The target is aspartyl-tRNA synthetase from Acetobacteraceae.

Target sequence: MPAPAPAEPPPPPIGPVTQLPLPRFASLRAEEVNLRAGPGTRYPIEWTYQRRDLPVQIVREFELWRRIKDMEGTEGWVHQSNLTGRRNLVVTGEERVLRRRPEESGAVVARLQPGVLGRIRLCATGETWCEVQVGEHRGWLRRGDFFGAMPGEEVK

Starting nanobody, numbered sequentially along its chain: QVQLAESGGGLVQAGGSLRLSCAASGRTFKLYFMGWFRQAPGKERDFVAGINWGDGGFYYADSVKGRFTITRDNYKNTLYLQMDSLKPEDTAVYYCKGTVLSPFGFMSKEVWGQGTLVTVSS

This is the structural model for those sequences.
Amino acid sequence: MPAPAPAEPPPPPIGPVTQLPLPRFASLRAEEVNLRAGPGTRYPIEWTYQRRDLPVQIVREFELWRRIKDMEGTEGWVHQSNLTGRRNLVVTGEERVLRRRPEESGAVVARLQPGVLGRIRLCATGETWCEVQVGEHRGWLRRGDFFGAMPGEEVK
Amino acid sequence: QVQLAESGGGLVQAGGSLRLSCAASGRTFKLYFMGWFRQAPGKERDFVAGINWGDGGFYYADSVKGRFTITRDNYKNTLYLQMDSLKPEDTAVYYCKGTVLSPFGFMSKEVWGQGTLVTVSS
């Protein structure tokens, strides 16, 4: 018997290859990663990424290939070996303030330009602030200040 | 998408001159390299001249040094190739190539134009 349609949006898709949620964040594992028009080496390269550790969203899976979406909205296919589960961030928009405490009044640790990469140390479920590491600096950033975590997502 | 459009090709007598243009257009991008390549019938595509935005350098193949001059117009994102003292062996389809970066420099791609034919008659 078919189930009735839910009153709210359907749950997020699950990756058919990995059984992991889609979309989900991952990071680039290599210095150079070819972004292809399709899931295979026979498809033309549209771009080549030049930044290890760059966060990307995996939005589809097919065999050994993953369709990813980056901070600028560019989508394409990469081989799964070019991805790692490590959780990183990239600062977005404008200059952002890394703070010593998870509050607007927290002392300034550093000022971060858009495009700067860092590591996510912790995002608690539903919290606005995440603890991060950028270079030698550890502190707190708002989820809205970076690309690298889903809204409300717990990152440990 | 970034597109390159060549113009200025044609038929010219040996010893004559032509000026090729390559205009870059499209979404937000940074130019890293632009240059000219040529392919004569039955031959491989050979480098002619180019500009590297990173170091500001101008580069020429030995076969064209002293005869060809590459310049740029940053307002129009346009590369020019002034070809003087043309020889029949300069006959080829001339292609513009660009290497562009995404706005944050995280991605690069190579883009080619459609080509413009230069014929040098004796």

Every structure and outcome described here is a computed prediction, and none comes from a binding experiment.

We begin with two substitutions in the nanobody's CDR3 loop, S102P and M107K, which together are expected to neither help nor hurt. Pro102 rests against the target's Trp47, as the serine does. Lys107 keeps the methionine's contacts with target Trp47, Tyr49 and Thr74, and adds salt bridges to Asp70 and Glu72 and a hydrogen bond to Thr74. Lysine looks well suited here, with a hydrocarbon stem for the aromatic rings and a positive tip for the acids. Perhaps the proline offsets a gain, or perhaps the new bonds only repay the cost of stripping water from the charges. The starting design remains the template, the best design so far and the one each step builds on.

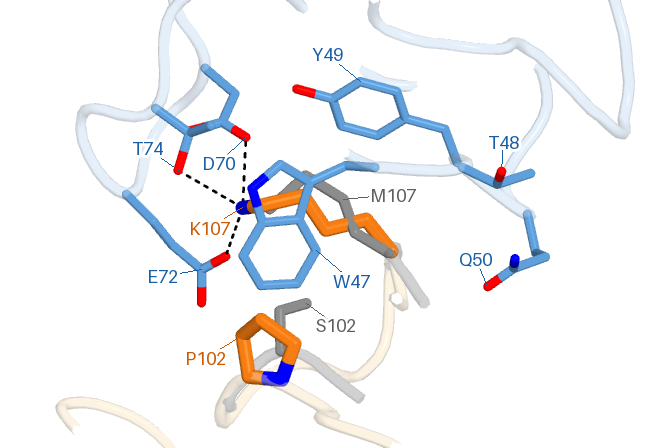
M107K and S102P near target Trp47, Tyr49, Asp70, Glu72 and Thr74, with old side chains in gray, new ones in orange and target residues in blue. Throughout, dashed lines are the polar contacts of just the one model drawn; the description keeps to bonds found in a majority of the models.

The next step pairs G105E with S108T, also in CDR3, and scores about level with the template. Gly105 only grazes the target's Gln50, and glutamate in its place finds no lasting partner. Thr108 keeps the serine's hydrogen bond to Gln50 and its backbone pairing with target Thr48, while also nestling against Gln50. Since threonine retains the hydroxyl and backbone pairing needs no particular side chain, little change seems reasonable. Neither substitution is kept.

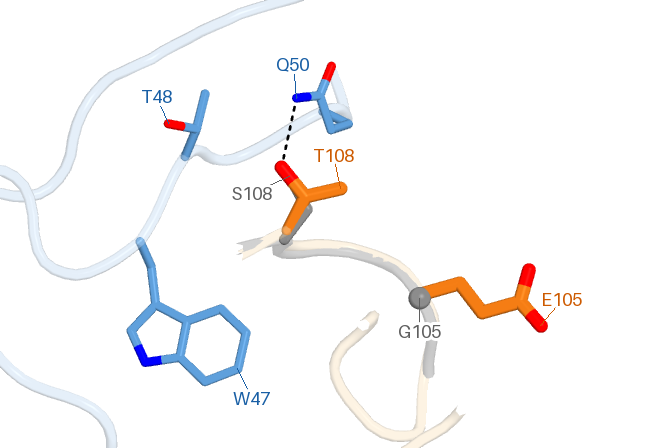
S108T and G105E, with target Trp47, Thr48 and Gln50.

F106L with K109R is predicted to diminish binding sharply. In the template, the binder's Phe106 pairs its backbone with target Gln50 and lies against Arg51, Leu54, Met71, Val90, Gly115 and Leu117, a largely nonpolar patch. Binder Lys109 lies along target Trp47. The variant cannot be placed reliably on the target, so we have no new contacts to read. Leucine may be too small to replace the ring, but the arginine could also be responsible. The template stands.

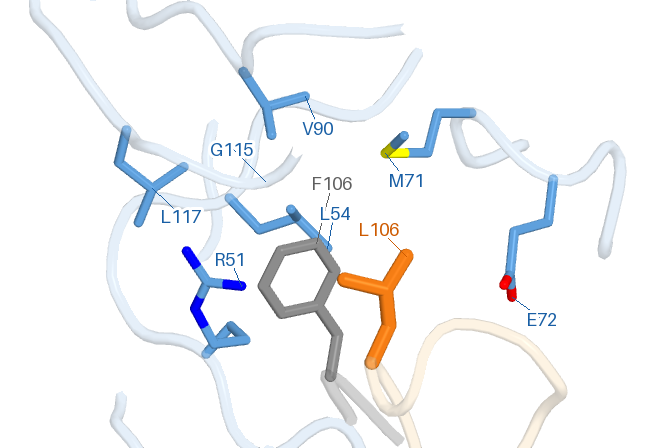
F106L, with target Arg51, Leu54, Met71, Glu72, Val90, Gly115 and Leu117.

With K30R in CDR1 and M107P in CDR3, predicted affinity hardly moves. Binder residue 30 has no stable contact with the target as either lysine or arginine. Pro107 merely brushes target Trp47 and Tyr49, where methionine sits firmly against both and reaches Thr74. The nanobody also docks differently, so this tie says little about whether proline suits the original arrangement. We carry neither forward.

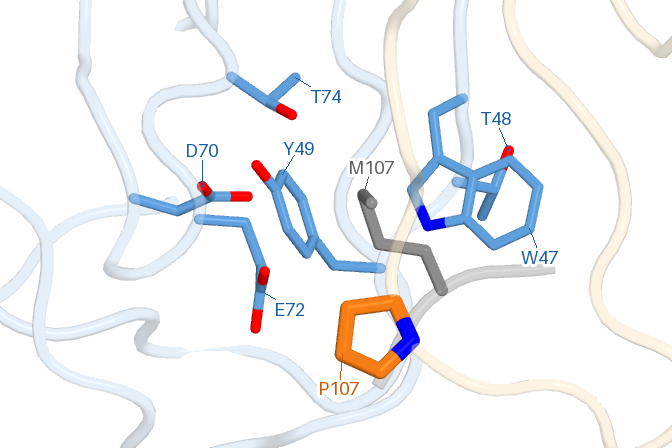
M107P, with target Trp47, Thr48, Tyr49, Asp70, Glu72 and Thr74.

Now take P103V and F106Y, a pair the calculation disfavors. Valine at 103, like proline, makes only glancing contact with the target's Glu72. Tyr106 preserves the backbone pairing with target Gln50 and gains a hydrogen bond to the backbone of Gly115, but loses the packing against Met71 and Val90. One reading is that the hydroxyl draws the ring away from nonpolar neighbors; another is that the loop misses the proline's rigidity. The template is unchanged.

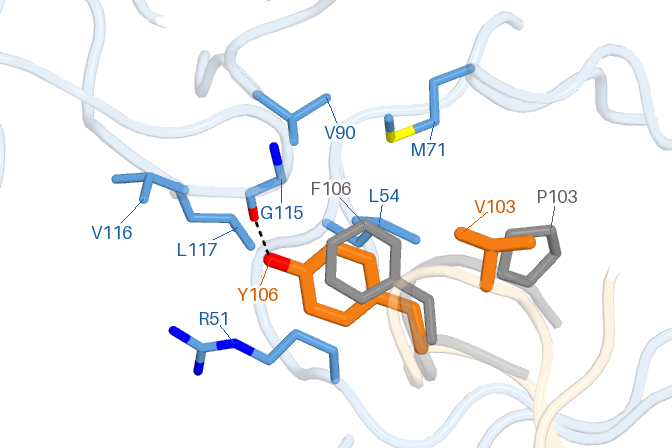
F106Y and P103V, with target Arg51, Leu54, Met71, Val90, Gly115, Val116 and Leu117.

L101I together with K109F scores far below the template. Both CDR3 positions neighbor the target's Trp47, with Leu101 touching it lightly and Lys109 packed against it. Phenylalanine might seem a natural partner for tryptophan, yet no dependable binding arrangement emerges. The flexible, charged lysine may fit better than a rigid ring, or isoleucine's branching near the backbone may disturb the loop. Both are dropped.

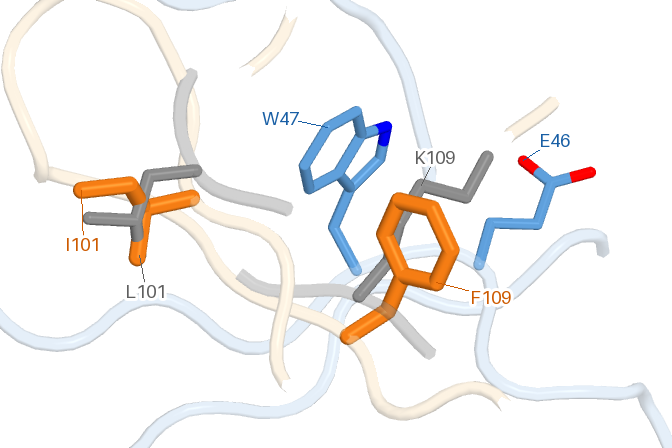
K109F and L101I, with target Glu46 and Trp47.

This step combines F104G with M107K, and it is expected to enhance affinity. The binder's Phe104 gives up its packing on target Met71, Glu72, Pro114 and Gly115, and the glycine's backbone hydrogen-bonds to Glu72 instead. Lys107 again lies against Trp47, Tyr49 and Thr74, hydrogen-bonding to Thr74 and forming salt bridges with Asp70 and Glu72.

The neighbors adjust too. Binder Ser102 gains a hydrogen bond to target Glu72, while binder Phe106 leaves Leu117 and now sits against Tyr49, Arg51, Leu54, Asp70, Met71 and Glu72. Removing the ring at 104 plausibly lets the loop close around Glu72. The same lysine brought no net gain alongside Pro102, so the credit has to go to the pair, and this design becomes the template.

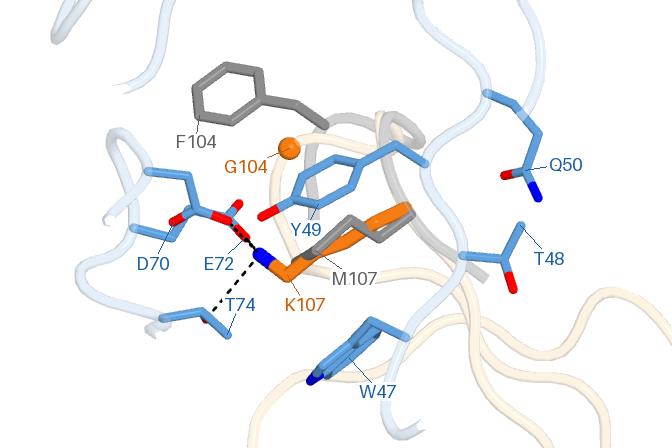
M107K and F104G, with target Trp47, Thr48, Tyr49, Gln50, Asp70, Glu72 and Thr74.

On that template, K107I and S108Y are expected to hurt considerably. Isoleucine cannot make the lysine's salt bridges to target Asp70 and Glu72, and tyrosine puts a large ring where a small hydroxyl bonds to target Gln50. The modelled complex is too uncertain to show what either new side chain does. Losing the charge is a reasonable suspect, although this step cannot separate the two changes. We keep the template.

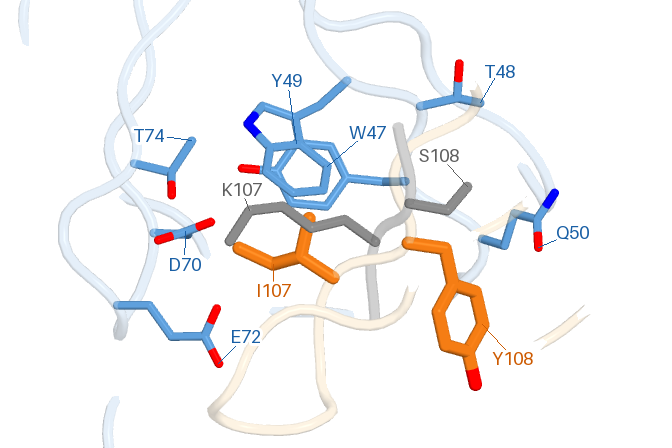
K107I and S108Y, with target Trp47, Thr48, Tyr49, Gln50, Asp70, Glu72 and Thr74.

F106Y returns, this time with K107T, and the calculation strongly disfavors the combination. Again there is no trustworthy placement. Tyrosine adds a polar group to the binder's most widely packed ring, while threonine is uncharged and probably too short to stretch from the target's Trp47 and Tyr49 to its acids. Tyr106 has now appeared in two disfavored designs, though never alone. Neither substitution is retained.

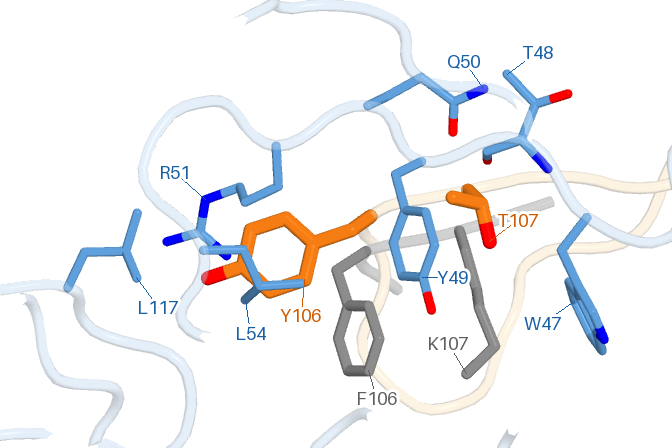
F106Y and K107T, with the variant laid onto the earlier design's pose, near target Trp47, Tyr49, Gln50, Arg51, Leu54 and Leu117.

We move to T28G in CDR1 and F58T in CDR2, which are predicted to boost binding. Neither position holds a steady contact with the target, before or after, so the contacts do not explain the gain. An indirect effect on the shape or flexibility of the loops is conceivable. Both substitutions enter the template.

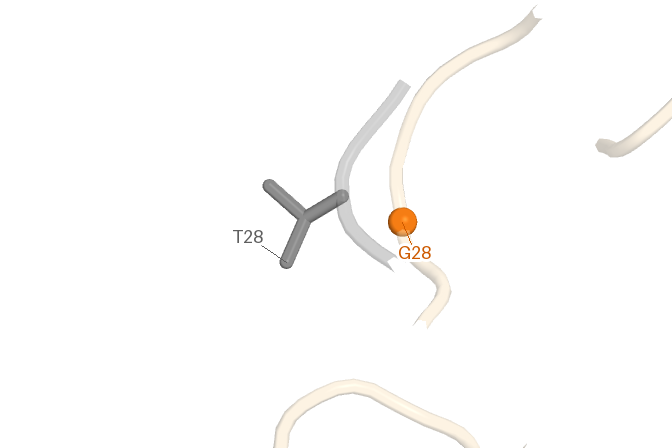
T28G, with no target residue close enough to be drawn.

Back in CDR3, S102L with P103G is expected to reduce affinity substantially. Leu102 still leans on the target's Trp47, but has no hydroxyl to offer Glu72, and Gly103 just skims Glu72, as the proline does. The effects spread along the loop: binder Gly104 loses its backbone hydrogen bond to Glu72, and Lys107 no longer packs against target Thr74. Binder Ser108 gains a hydrogen bond to the backbone of target Thr48, apparently too little to compensate. Removing a hydrogen-bond donor and a stiffening proline together probably loosens the turn around Glu72. The template stays as it is.

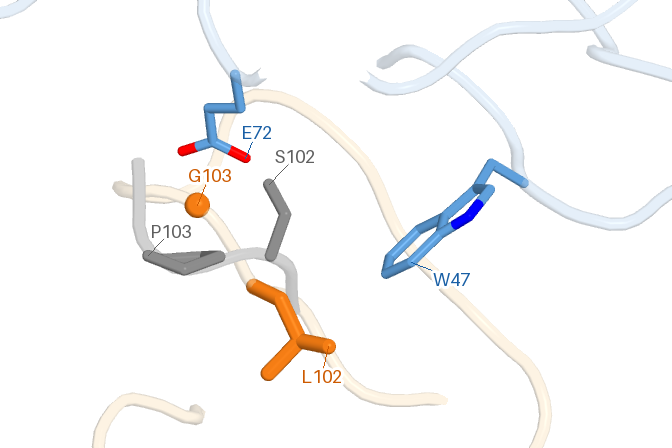
S102L and P103G, with target Trp47 and Glu72.

F29Y in CDR1, joined by S108Y, scores above the template. Binder residue 29 makes no persistent target contact with either ring. Tyr108 keeps the backbone pairing with target Thr48 and trades the serine's hydrogen bond to Gln50 for packing against Thr48 and Gln50. That broader contact may be the source of the gain, though Tyr29 could contribute indirectly. The site can evidently accommodate tyrosine, which strengthens the suspicion that Ile107 was the trouble when S108Y appeared earlier. We adopt both substitutions.

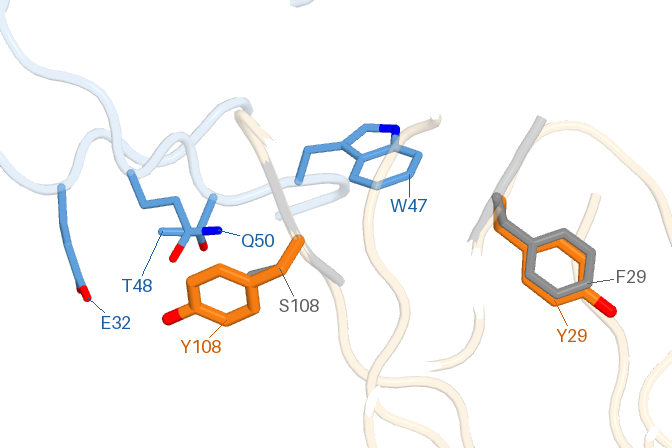
S108Y and F29Y, with target Glu32, Trp47, Thr48 and Gln50.

For L101A and K107R, the prediction is a steep drop in binding. Ala101 is in marginal contact with the target's Trp47, like the leucine. Arg107 reproduces the lysine's packing, its salt bridges to target Asp70 and Glu72, and its hydrogen bond to Thr74. The contacts therefore offer no explanation. Arginine's broader head may fit less well, or the leucine may support the loop from within. The pair is set aside.

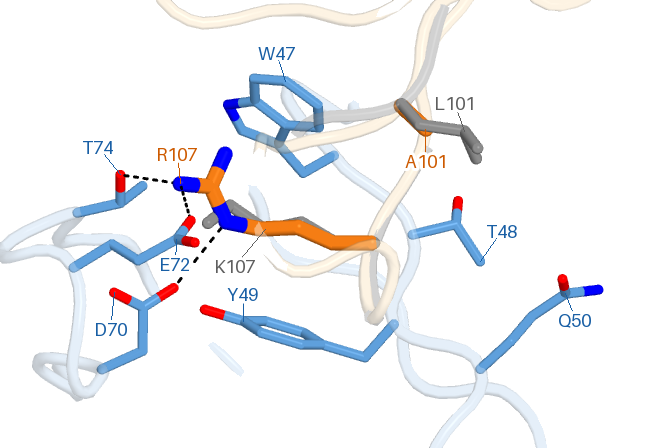
K107R and L101A, with target Trp47, Thr48, Tyr49, Gln50, Asp70, Glu72 and Thr74.

V100Y and P103T, both in CDR3, are expected to hurt. Residue 100 remains at the fringe of target Trp47 and residue 103 at the fringe of Glu72, while the binder's Tyr29 newly settles against Trp47. Those contacts do not account for the loss. Still, every design that replaces Pro103, whether with valine, glycine or threonine, scores below its template, which is consistent with the proline shaping the loop. The template keeps Val100 and Pro103.

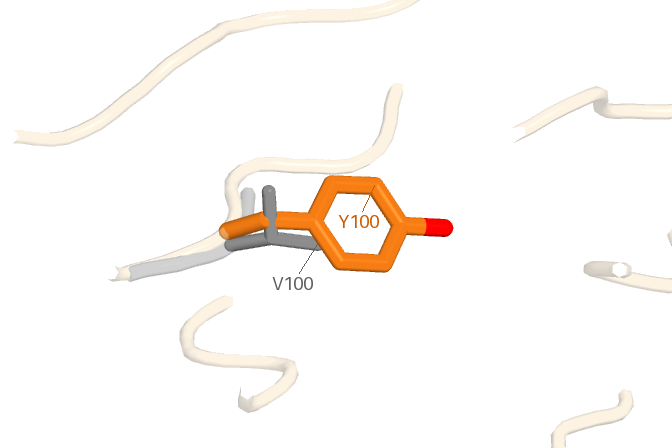
V100Y, with no target residue near enough to be shown.

K107W with K109M is predicted to diminish binding greatly. Both positive charges go: a bulky indole replaces the lysine that reaches target Asp70 and Glu72, and methionine replaces the one lying along Trp47. The calculation settles on no credible complex. Lost salt bridges and crowding are plausible causes, though we cannot apportion the effect. Neither substitution is taken up.

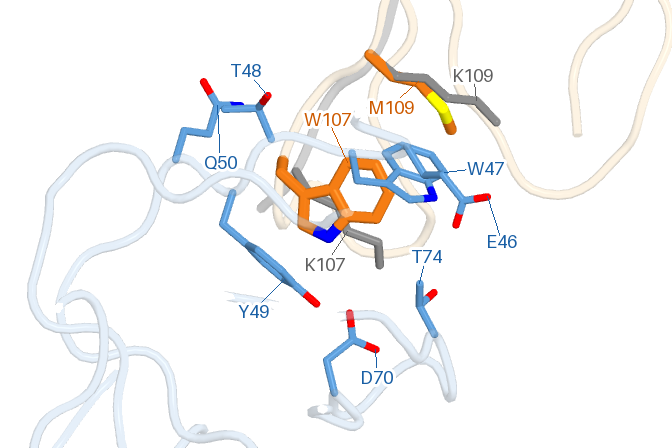
K107W and K109M, with the variant laid onto the earlier design's pose, near target Glu46, Trp47, Thr48, Tyr49, Asp70 and Thr74.

The best design overall is the template carrying T28G, F29Y, F58T, F104G, M107K and S108Y. It scores far above the starting nanobody, and its interface is predicted with confidence.

Final sequence: QVQLAESGGGLVQAGGSLRLSCAASGRGYKLYFMGWFRQAPGKERDFVAGINWGDGGTYYADSVKGRFTITRDNYKNTLYLQMDSLKPEDTAVYYCKGTVLSPGGFKYKEVWGQGTLVTVSS

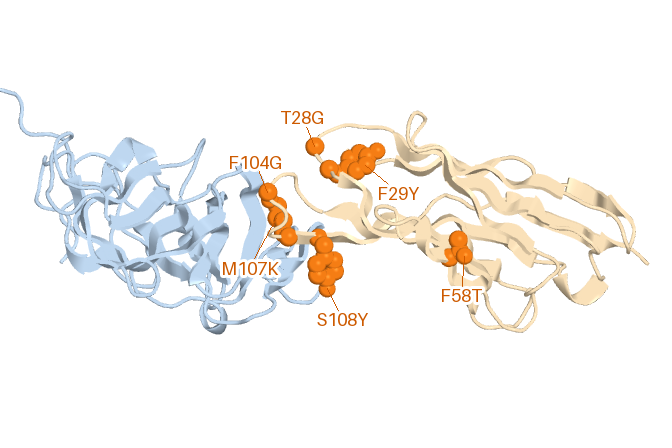
The whole final complex, with the target in pale blue, the binder in pale orange and the side chains that differ from the start as orange spheres.

So what does this target want? The predictions favor a CDR3 that pairs its backbone, at 106 and 108, with the target's Gln50 and Thr48, and surrounds the acidic Glu72. At binder position 106 they favor phenylalanine, set among target Tyr49, Arg51, Leu54 and Met71. At 107 they favor lysine, with its stem against Trp47 and Tyr49 and its charge at Asp70 and Glu72. Ser102 and Gly104 supply small hydrogen-bonding partners for Glu72, with Pro103 probably bracing the turn between them. Tyr108 lies over Thr48 and Gln50, and Lys109 along Trp47. Away from the interface, Gly28, Tyr29 and Thr58 accompany predicted gains for reasons that remain unclear.

The predictions argue against leucine or tyrosine at 106, against replacing Lys107 once the loop has closed around Glu72, and against giving up Ser102's hydroxyl in that setting. Designs that alter Leu101, Pro103 or Lys109 also consistently score lower. Because every substitution was made alongside another, these cautions are inferences from pairs, and they suggest that preserving the loop's shape matters even where a residue scarcely meets the target.